The target is an outer membrane protein assembly factor BamE domain-containing protein from Gammaproteobacteria, possibly a single domain of it.

Target sequence: MNIYPKVGIDNIQLGMNRRQVTDILGEPLEINTEKGDVEWVYTQNLELSFQREDLYLLGVITIGCKSARLYSKRIIGCNEGELTNIFPFLSLEDDFEEFGKDYVSQEKELSVWVTDGNVTNVSIFPEYDSTGEIPIWPKLSTVQI

Starting antibody Fv, numbered sequentially along each chain: VH: QVQLVQSGGGLVKPGGSLRLSCAASGFTFSKRWMSWIRQAPGKGLEWVSDINSDGSDIEYADFVKGRLTISRDNVKNSMYLHMNSLRVEDTAVYYCARGLVKLEVWGQGTLVTVSA VL: EIVMTQSPGTLSLSPGETATLSCRASQMVDEGFVAWYQQRRGQAPRLLIYGNSMRLTDTPDRFRGSGSGTDFILTISRLEPEDFAVYYCQYAEDYPITFGQGTKLEIK

Predicted complex (target, then binder):
């Protein structure tokens, strides 16, 4: 599985509606709803978020699959001390102590979560317009690169 | 003090074999990526291979695939480059380095000479 | 494969001058994966700049990395005698990892 910041993963793309996702992945194992926002949970530690403010288009992909690659390098299970050696654009945003740490790149719309000194998941987001309010959803052709 | 000390190398005939060693000290070797970089006499730097902390992610340059093998021993804090089917164009100083994208710590280099 | 082409091949300057070393990628690259190394005669290379413009703690502030897209520059202000060495740029976004061919900065 390959992660493409601001775009998606191999066959799933930010900006897809829920039907487009089920046509590719089938039904999720779990559906969680909180304050009207919807999260779908799949096997291989894949979670998809469809928020009300995005009209339930796929706005966050969270990946915990150990085989996942970011810039051709495995990232899940990566030691925290190596994270900025492998991905120099990441910086520590928040430290929640025993609950984990969040390493981010605003330019790449990328969040990397560290628990007990190792990367546990990666979240990707769309690019936003100059106001910071409106997602710029990727086009179909970006999936092929 | 953070240090990489290299050993091995020397003169070998074409088709021969060598094992290069890189011993680490002063840091937690088992948690770091390691790389091999080579430099032919009077030439520039050339990436050869890298290996992640537990050896589960290994890459090789195309010109060495099938002939060179990277390995590591996290108990002995050492990395190795097993070199087989050596060619004259493999003649170079071989450096071990800590890291992947940022090569922050370098060994002193080991000369490998392949000559008939 | 991304080819990193450095220019000039040799740059002859005097201490106190400013050096400008160029590195051009064969296609657009993510600058977060561009780094610069110094190699003094008879020594192993030394990392100076990573992420295009980030200095290591022990890298003097007279070393500055800049550029984007395909064109990257190392600027060395107020040259000191120890700065006369060979400099390599590196690309490490994707495999294969590549280095430029080097720029030799020599004393005039």
């Amino acid at each position: 599985m390959n992660i493409y910041p601001k775009v998606g993963i191999d066959n799933i793309q930010l900006g897809m509606n829920r039907r487009q996702v089920t046509d590719i992945l089938g039904e999720p194992l779990e559906i969680n709803t909180e304050k009207g926002d919807v999260e779908w949970v799949y096997t291989q530690n894949l979670e998809l978020s469809f928020q009300r403010e995005d009209l339930y288009l796929l706005g966050v992909i969270t990946i915990g699959c150990k085989s996942a690659r970011l810039y051709s390098k495995r990232i899940i299970g990566c030691n925290e001390g190596e994270l900025t050696n492998i991905f120099p654009f990441l910086s520590l945003e928040d430290d929640f102590e025993e609950f984990g740490k969040d390493y981010v790149s605003q330019e790449k719309e990328l969040s990397v979560w560290v628990t007990d000194g190792n990367v546990t998941n990666v979240s990707i987001f769309p690019e936003y317009d100059s106001t910071g309010e409106i997602p710029i959803w990727p086009k179909l052709s970006t999936v092929q690169i | 003090q953070v240090q990489l000390v290299q050993s091995g190398g020397g003169l070998v005939k074409p088709g021969g074999s060598l094992r290069l060693s890189c011993a680490a000290s002063g840091f937690t070797f088992s948690k770091r990526w390691m790389s091999w970089i080579r430099q032919a006499p009077g030439k520039g730097l050339e990436w050869v291979s890298d290996i992640n902390s537990d050896g589960s992610d290994i890459e090789y340059a195309d010109f060495v695939k099938g002939r060179l093998t990277i390995s590591r021993d996290n108990v002995k804090n050492s990395m190795y480059l097993h070199m087989n089917s050596l060619r004259v164009e493999d003649t170079a100083v071989y450096y071990c380095a800590r890291g992947l994208v940022k090569l922050e710590v370098w060994g002193q280099g080991t000369l490998v000479t392949v000559s008939a | 494969e991304i080819v990193m082409t450095q220019s000039p091949g040799t740059l002859s300057l005097s201490p106190g001058e400013t050096a400008t070393l160029s590195c051009r990628a064969s296609q657009m690259v993510d600058e977060g994966f561009v780094a610069w190394y110094q190699q003094r005669r008879g020594q192993a290379p030394r990392l100076l700049i990573y992420g295009n413009s980030m200095r290591l703690t022990d890298t003097p502030d007279r070393f500055r990395g800049s550029g984007s897209g395909t064109d990257f520059i190392l600027t060395i202000s107020r040259l000191e005698p120890e700065d006369f060495a060979v400099y390599y740029c590196q690309y490490a976004e994707d495999y294969p990892i590549t280095f430029g061919q080097g720029t030799k900065l020599e004393i005039k």

All structures and effects on binding described here are computed, not measured.

## Light-chain positions 29 and 93

The first design changes light-chain V to I at position 29 and E to D at position 93. V29 has no lasting target contact, while E93 rests against target Y71 and hydrogen-bonds to K73 through its backbone. Does predicted binding drop?

Yes, sharply, and the starting antibody remains the current lead. The complex cannot be modelled reliably. The shorter D may lose the fit against Y71, or the larger I may disturb its own loop.

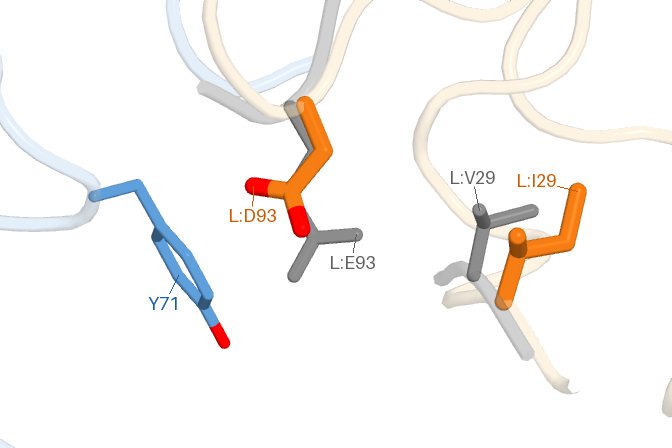
Light-chain E to D at position 93 and V to I at position 29 near target Y71, with old side chains gray, new ones orange and target residues blue. Throughout, dashed lines are the polar contacts of just the one model drawn; some don't hold up in repeat predictions, and the text doesn't count them.

## Heavy-chain position 99

Heavy-chain G99, in CDR-H3, only grazes target N85. Does G to S at position 99 disrupt the predicted association?

No, it is essentially unaffected, and the current lead stays. S99 brushes target E82, N85 and I86, while heavy-chain L100, K102 and E104 lose their hydrogen bonds to N85. The contacts do not explain why this costs so little.

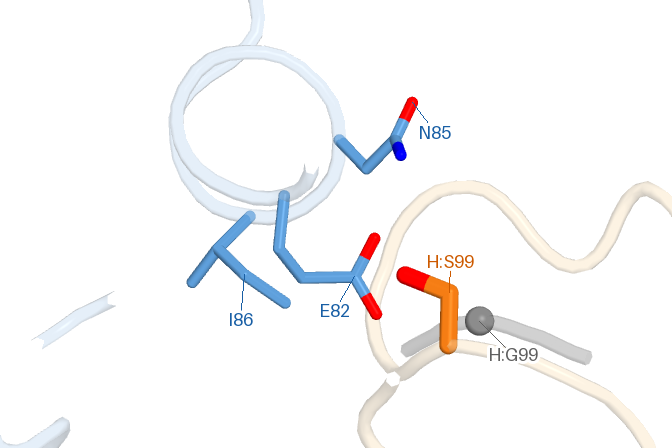
Heavy-chain G to S at position 99, with target E82, N85 and I86.

## Light-chain position 32

Light-chain G32, in CDR-L1, makes only glancing contact with target P88. Is G to Y at position 32 expected to enhance or reduce affinity?

It is expected to enhance it, and this design becomes the current lead. Y32 lies against target F89, E107 and K108 and hydrogen-bonds to E107. Tyrosine probably suits this mixed patch because its ring covers nonpolar surface that glycine cannot reach, while its hydroxyl can serve a polar partner.

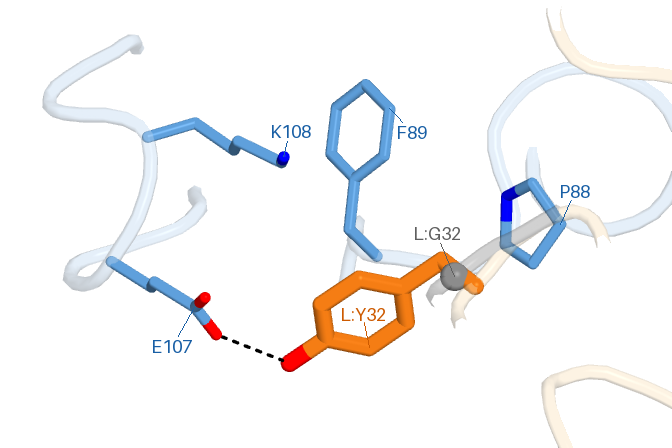
Light-chain G to Y at position 32, with target P88, F89, E107 and K108.

## Light-chain positions 33 and 94

This design makes light-chain F to Y at position 33 and D to G at position 94. F33 nestles against target Y71, P88 and F89, and D94 hydrogen-bonds to S72. Does modelled binding fall?

No, it holds about steady, and neither substitution is kept. Y33 retains P88 and F89 but leaves Y71, and G94 loses touch with the target. Heavy-chain contacts also shift, with R32 gaining a salt bridge to target E82 and D57 releasing R74. Keeping an aromatic ring at 33 may preserve enough of the fit.

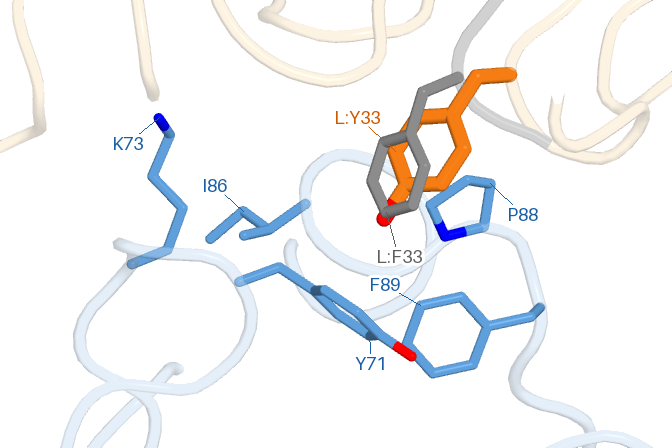
Light-chain F to Y at position 33, with target Y71, K73, I86, P88 and F89.

## Heavy-chain 53 and light-chain 33

Here heavy-chain S to T at position 53 joins light-chain F to P at position 33. S53 has no persistent contact, whereas F33 sits against target Y71, P88 and F89. Is the predicted association disrupted?

Yes, severely, so the current lead stands. Neither new residue engages the target, and heavy-chain L100 and K102 lose their backbone hydrogen bonds to target N85. Proline removes the aromatic ring and constrains the loop, making it the likelier cause, although T53 is not tested separately.

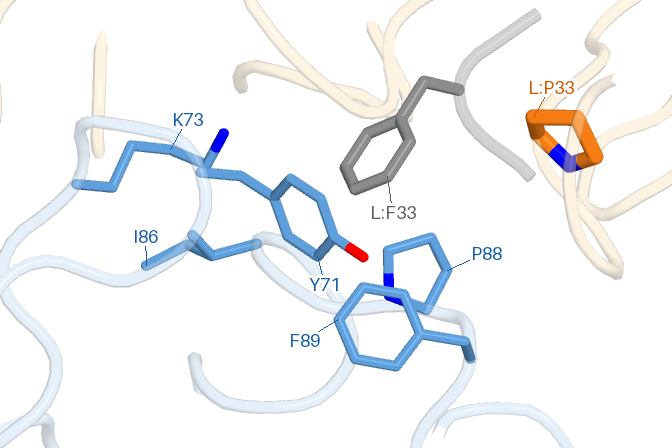
Light-chain F to P at position 33, with target Y71, K73, I86, P88 and F89.

## Heavy-chain 57 and light-chain 33

Next come heavy-chain D to E at position 57 and light-chain F to Q at position 33. D57 forms a salt bridge with target R69, leans on R74 and hydrogen-bonds to its backbone. F33 covers target Y71, P88 and F89. Should we expect higher or lower affinity?

The prediction is much lower, and both substitutions are dropped. No dependable bound structure emerges. Polar Q is plausibly a poor match for that ring-rich patch, and E may be too long to reproduce the geometry of D57.

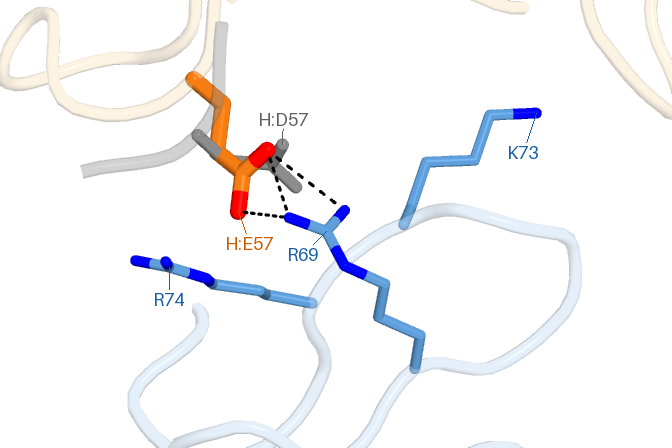
Heavy-chain D to E at position 57, with target R69, K73 and R74.

## Heavy-chain 101 and light-chain 32, 92 and 93

This design combines heavy-chain V to S at position 101 with light-chain Y to L at position 32, A to F at position 92 and E to D at position 93. V101 touches target I86 and P88 and bonds to N85 through its backbone. Y32 contacts F89, E107 and K108, the backbones of A92 and E93 bond to K73, and E93 also meets Y71. Does computed binding decline?

Yes, steeply, leaving the current lead in place. The antibody's placement is too uncertain to read contacts. S offers less nonpolar surface, L lacks the tyrosine hydroxyl, and F adds bulk, so any could contribute. D93 has now appeared in two heavy losses, though never alone.

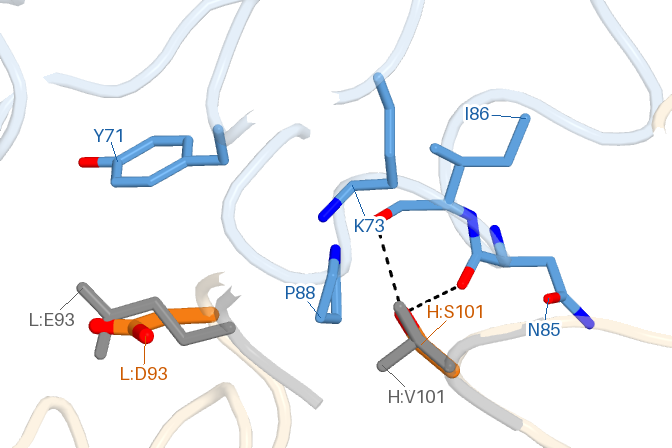
Heavy-chain V to S at position 101 and light-chain E to D at position 93, with target Y71, K73, N85, I86 and P88.

## Heavy-chain 100, 102 and 104 and light-chain 30

The heavy chain takes L to F at position 100, K to S at position 102 and E to L at position 104, and the light chain takes D to E at position 30. All three original heavy-chain residues hydrogen-bond to target N85, and L100 also touches K73. D30 forms a salt bridge with K108. Does this set disrupt the modelled association?

Yes, greatly, and none of it is carried forward. No trustworthy binding arrangement is found. Reshaping so much of CDR-H3 may unsettle its fit around N85, but the blame cannot be divided.

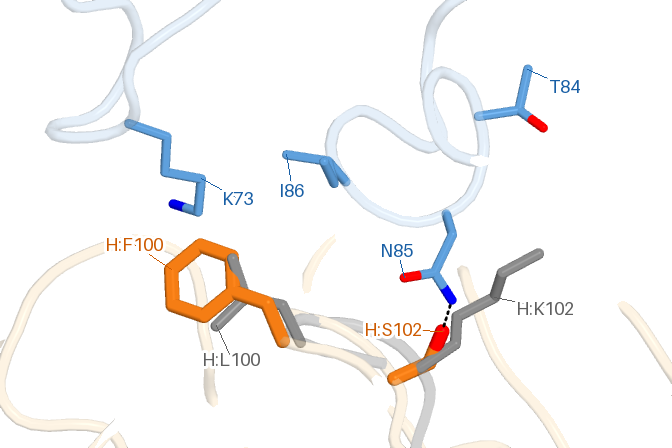
Heavy-chain L to F at position 100 and K to S at position 102, with target K73, T84, N85 and I86.

## Heavy-chain positions 31 and 56

Consider heavy-chain K to D at position 31 with S to R at position 56. K31 rests on target N79, and S56 just skims R74. Is the pair expected to raise or lower affinity?

It is expected to raise it, giving a new current lead. D31 keeps the contact with N79, adds a hydrogen bond to it, and bonds backbone to backbone with target E82. Heavy-chain S53 also gains hydrogen bonds to E82, and D57 moves its salt bridge from target R69 to R74. Since R56 puts a positive charge near the positive R74, D31 is the more plausible source of the gain, though it is not isolated.

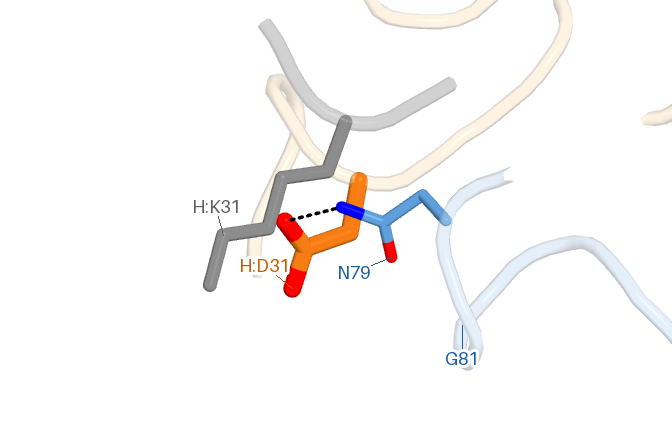
Heavy-chain K to D at position 31, with target N79 and G81.

## Light-chain position 30

Light-chain D30 pairs with target K108 in a salt bridge. With D to E at position 30 alone, does predicted binding drop?

Yes, it drops, and D30 stays. E30 keeps the salt bridge and adds contact with target Y71, while light-chain Y32 slips off P88. The contacts offer no clear explanation, though the longer, more flexible side chain may fit less well.

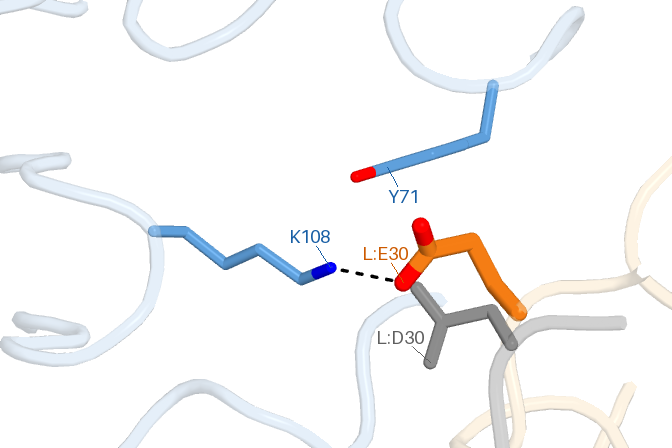
Light-chain D to E at position 30, with target Y71 and K108.

## Heavy-chain position 101

Heavy-chain V101 lies against target N85, I86 and P88, with its backbone bonded to N85. Does V to T at position 101 disturb the predicted association?

No, it is about the same, and the current lead is unchanged. T101 keeps those contacts and adds a hydrogen bond to the N85 backbone. Threonine shares valine's branched shape, and the new bond may merely repay the cost of burying a hydroxyl.

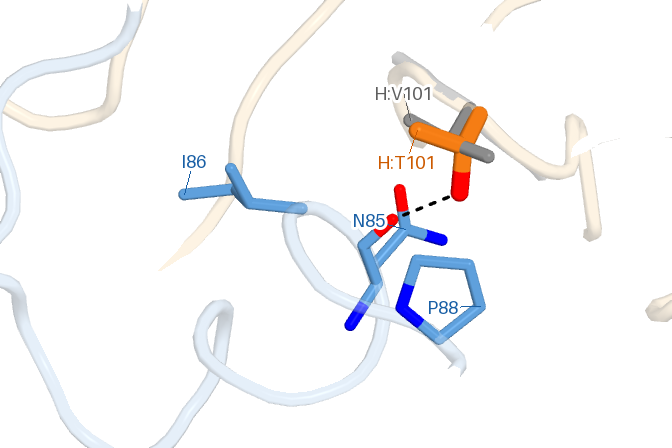
Heavy-chain V to T at position 101, with target N85, I86 and P88.

## Heavy-chain positions 53 and 104

This design makes heavy-chain S to K at position 53 and E to Y at position 104. S53 hydrogen-bonds to target E82, and E104 to N85. Is the expected effect on affinity favorable or unfavorable?

It is predicted to be unfavorable, so neither is retained. K53 reaches to the backbone of target G77 instead of E82, and Y104 finds no stable partner. Heavy-chain R32 gains a salt bridge to E82, but this apparently cannot make up for the lost hydrogen bonds.

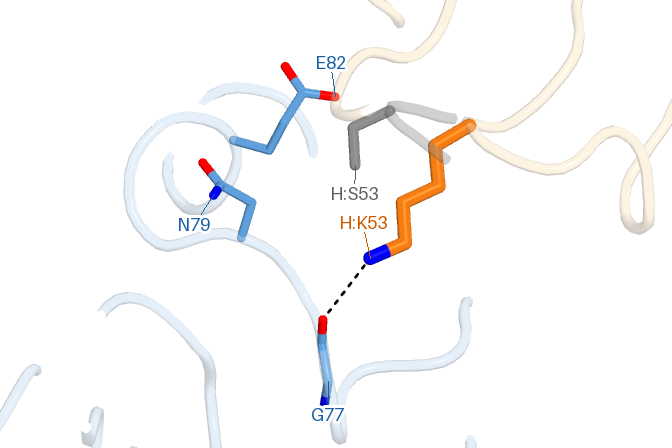
Heavy-chain S to K at position 53, with target G77, N79 and E82.

## Heavy-chain position 102

Heavy-chain K102 touches target N85 and bonds to it through its backbone. After K to I at position 102, does computed binding weaken?

No, it stays roughly level, and the current lead holds. I102 keeps both interactions and reaches target P88, while heavy-chain E104 loses its bond to N85 and light-chain Y32 leaves P88. The gains and losses may cancel, and the positive charge seems dispensable.

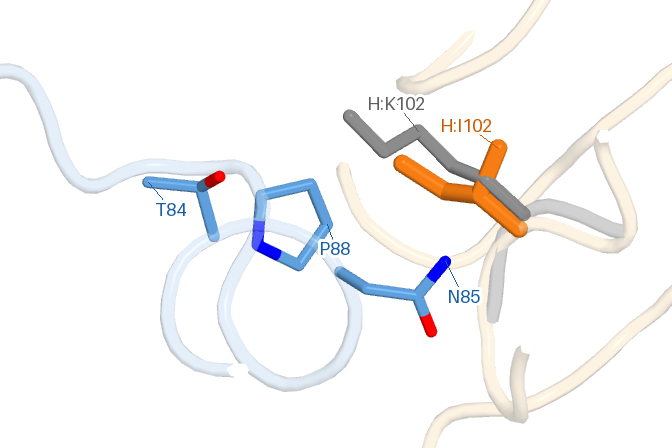
Heavy-chain K to I at position 102, with target T84, N85 and P88.

## Heavy-chain positions 33, 56, 101 and 102

The heavy chain now takes W to G at position 33, R to S at position 56, V to T at position 101 and K to I at position 102. W33 touches target I86 and bonds to E82 through its backbone, and R56 sits near the like-charged R74. V101 and K102 both hold N85, with V101 also against I86 and P88. Is the predicted association disrupted?

No, it is promoted, and this design becomes the current lead. G33 keeps the backbone bond to target E82. The restored S56 bonds to R74 through its backbone, and heavy-chain D57 regains its salt bridge to R69. T101 hydrogen-bonds to the backbones of N85 and I86, and I102 reaches P88. T101 and I102 were each neutral alone, so the gain may come from relieved charge repulsion, the room freed at 33, or the combination.

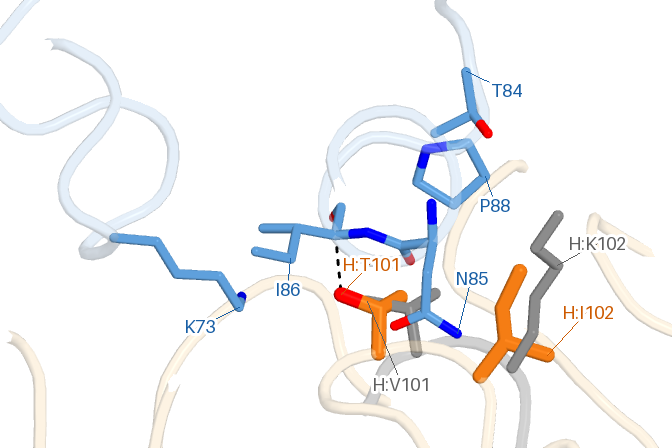
Heavy-chain V to T at position 101 and K to I at position 102, with target K73, T84, N85, I86 and P88.

## What the predictions favor

That last design is the best overall, with a confidently modelled interface and far better predicted binding than the start. It carries light-chain Y32 and heavy-chain D31, G33, T101 and I102.

Final sequence: VH: QVQLVQSGGGLVKPGGSLRLSCAASGFTFSDRGMSWIRQAPGKGLEWVSDINSDGSDIEYADFVKGRLTISRDNVKNSMYLHMNSLRVEDTAVYYCARGLTILEVWGQGTLVTVSA VL: EIVMTQSPGTLSLSPGETATLSCRASQMVDEYFVAWYQQRRGQAPRLLIYGNSMRLTDTPDRFRGSGSGTDFILTISRLEPEDFAVYYCQYAEDYPITFGQGTKLEIK

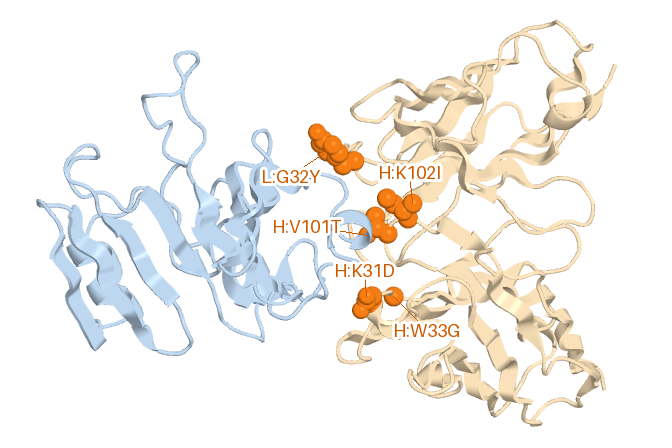
The whole final complex, with the target pale blue, the binder pale orange and side chains that differ from the start as orange spheres.

On the light chain, the predictions favor aromatic rings at 32 and 33 against the target surface of Y71, P88, F89, E107 and K108. Y32 is the only substitution that improves predicted binding by itself. They also favor the short acid D at 30, facing target K108, and keeping E at 93 against Y71.

On the heavy chain, they favor short polar side chains, D31 and S53, toward target N79 and E82, and D57 beside R69 and R74, with a small uncharged residue at 56. The backbone of positions 100 to 102 holds target N85, with branched V or T at 101 against I86 and P88, and K or I at 102. Position 33 needs no large side chain in the final setting.

They disfavor E at light-chain 30. Less certainly, since these substitutions came with others, they argue against P or Q at light-chain 33, D at light-chain 93, E at heavy-chain 57, K at heavy-chain 53 and large side chains replacing heavy-chain L100 or E104.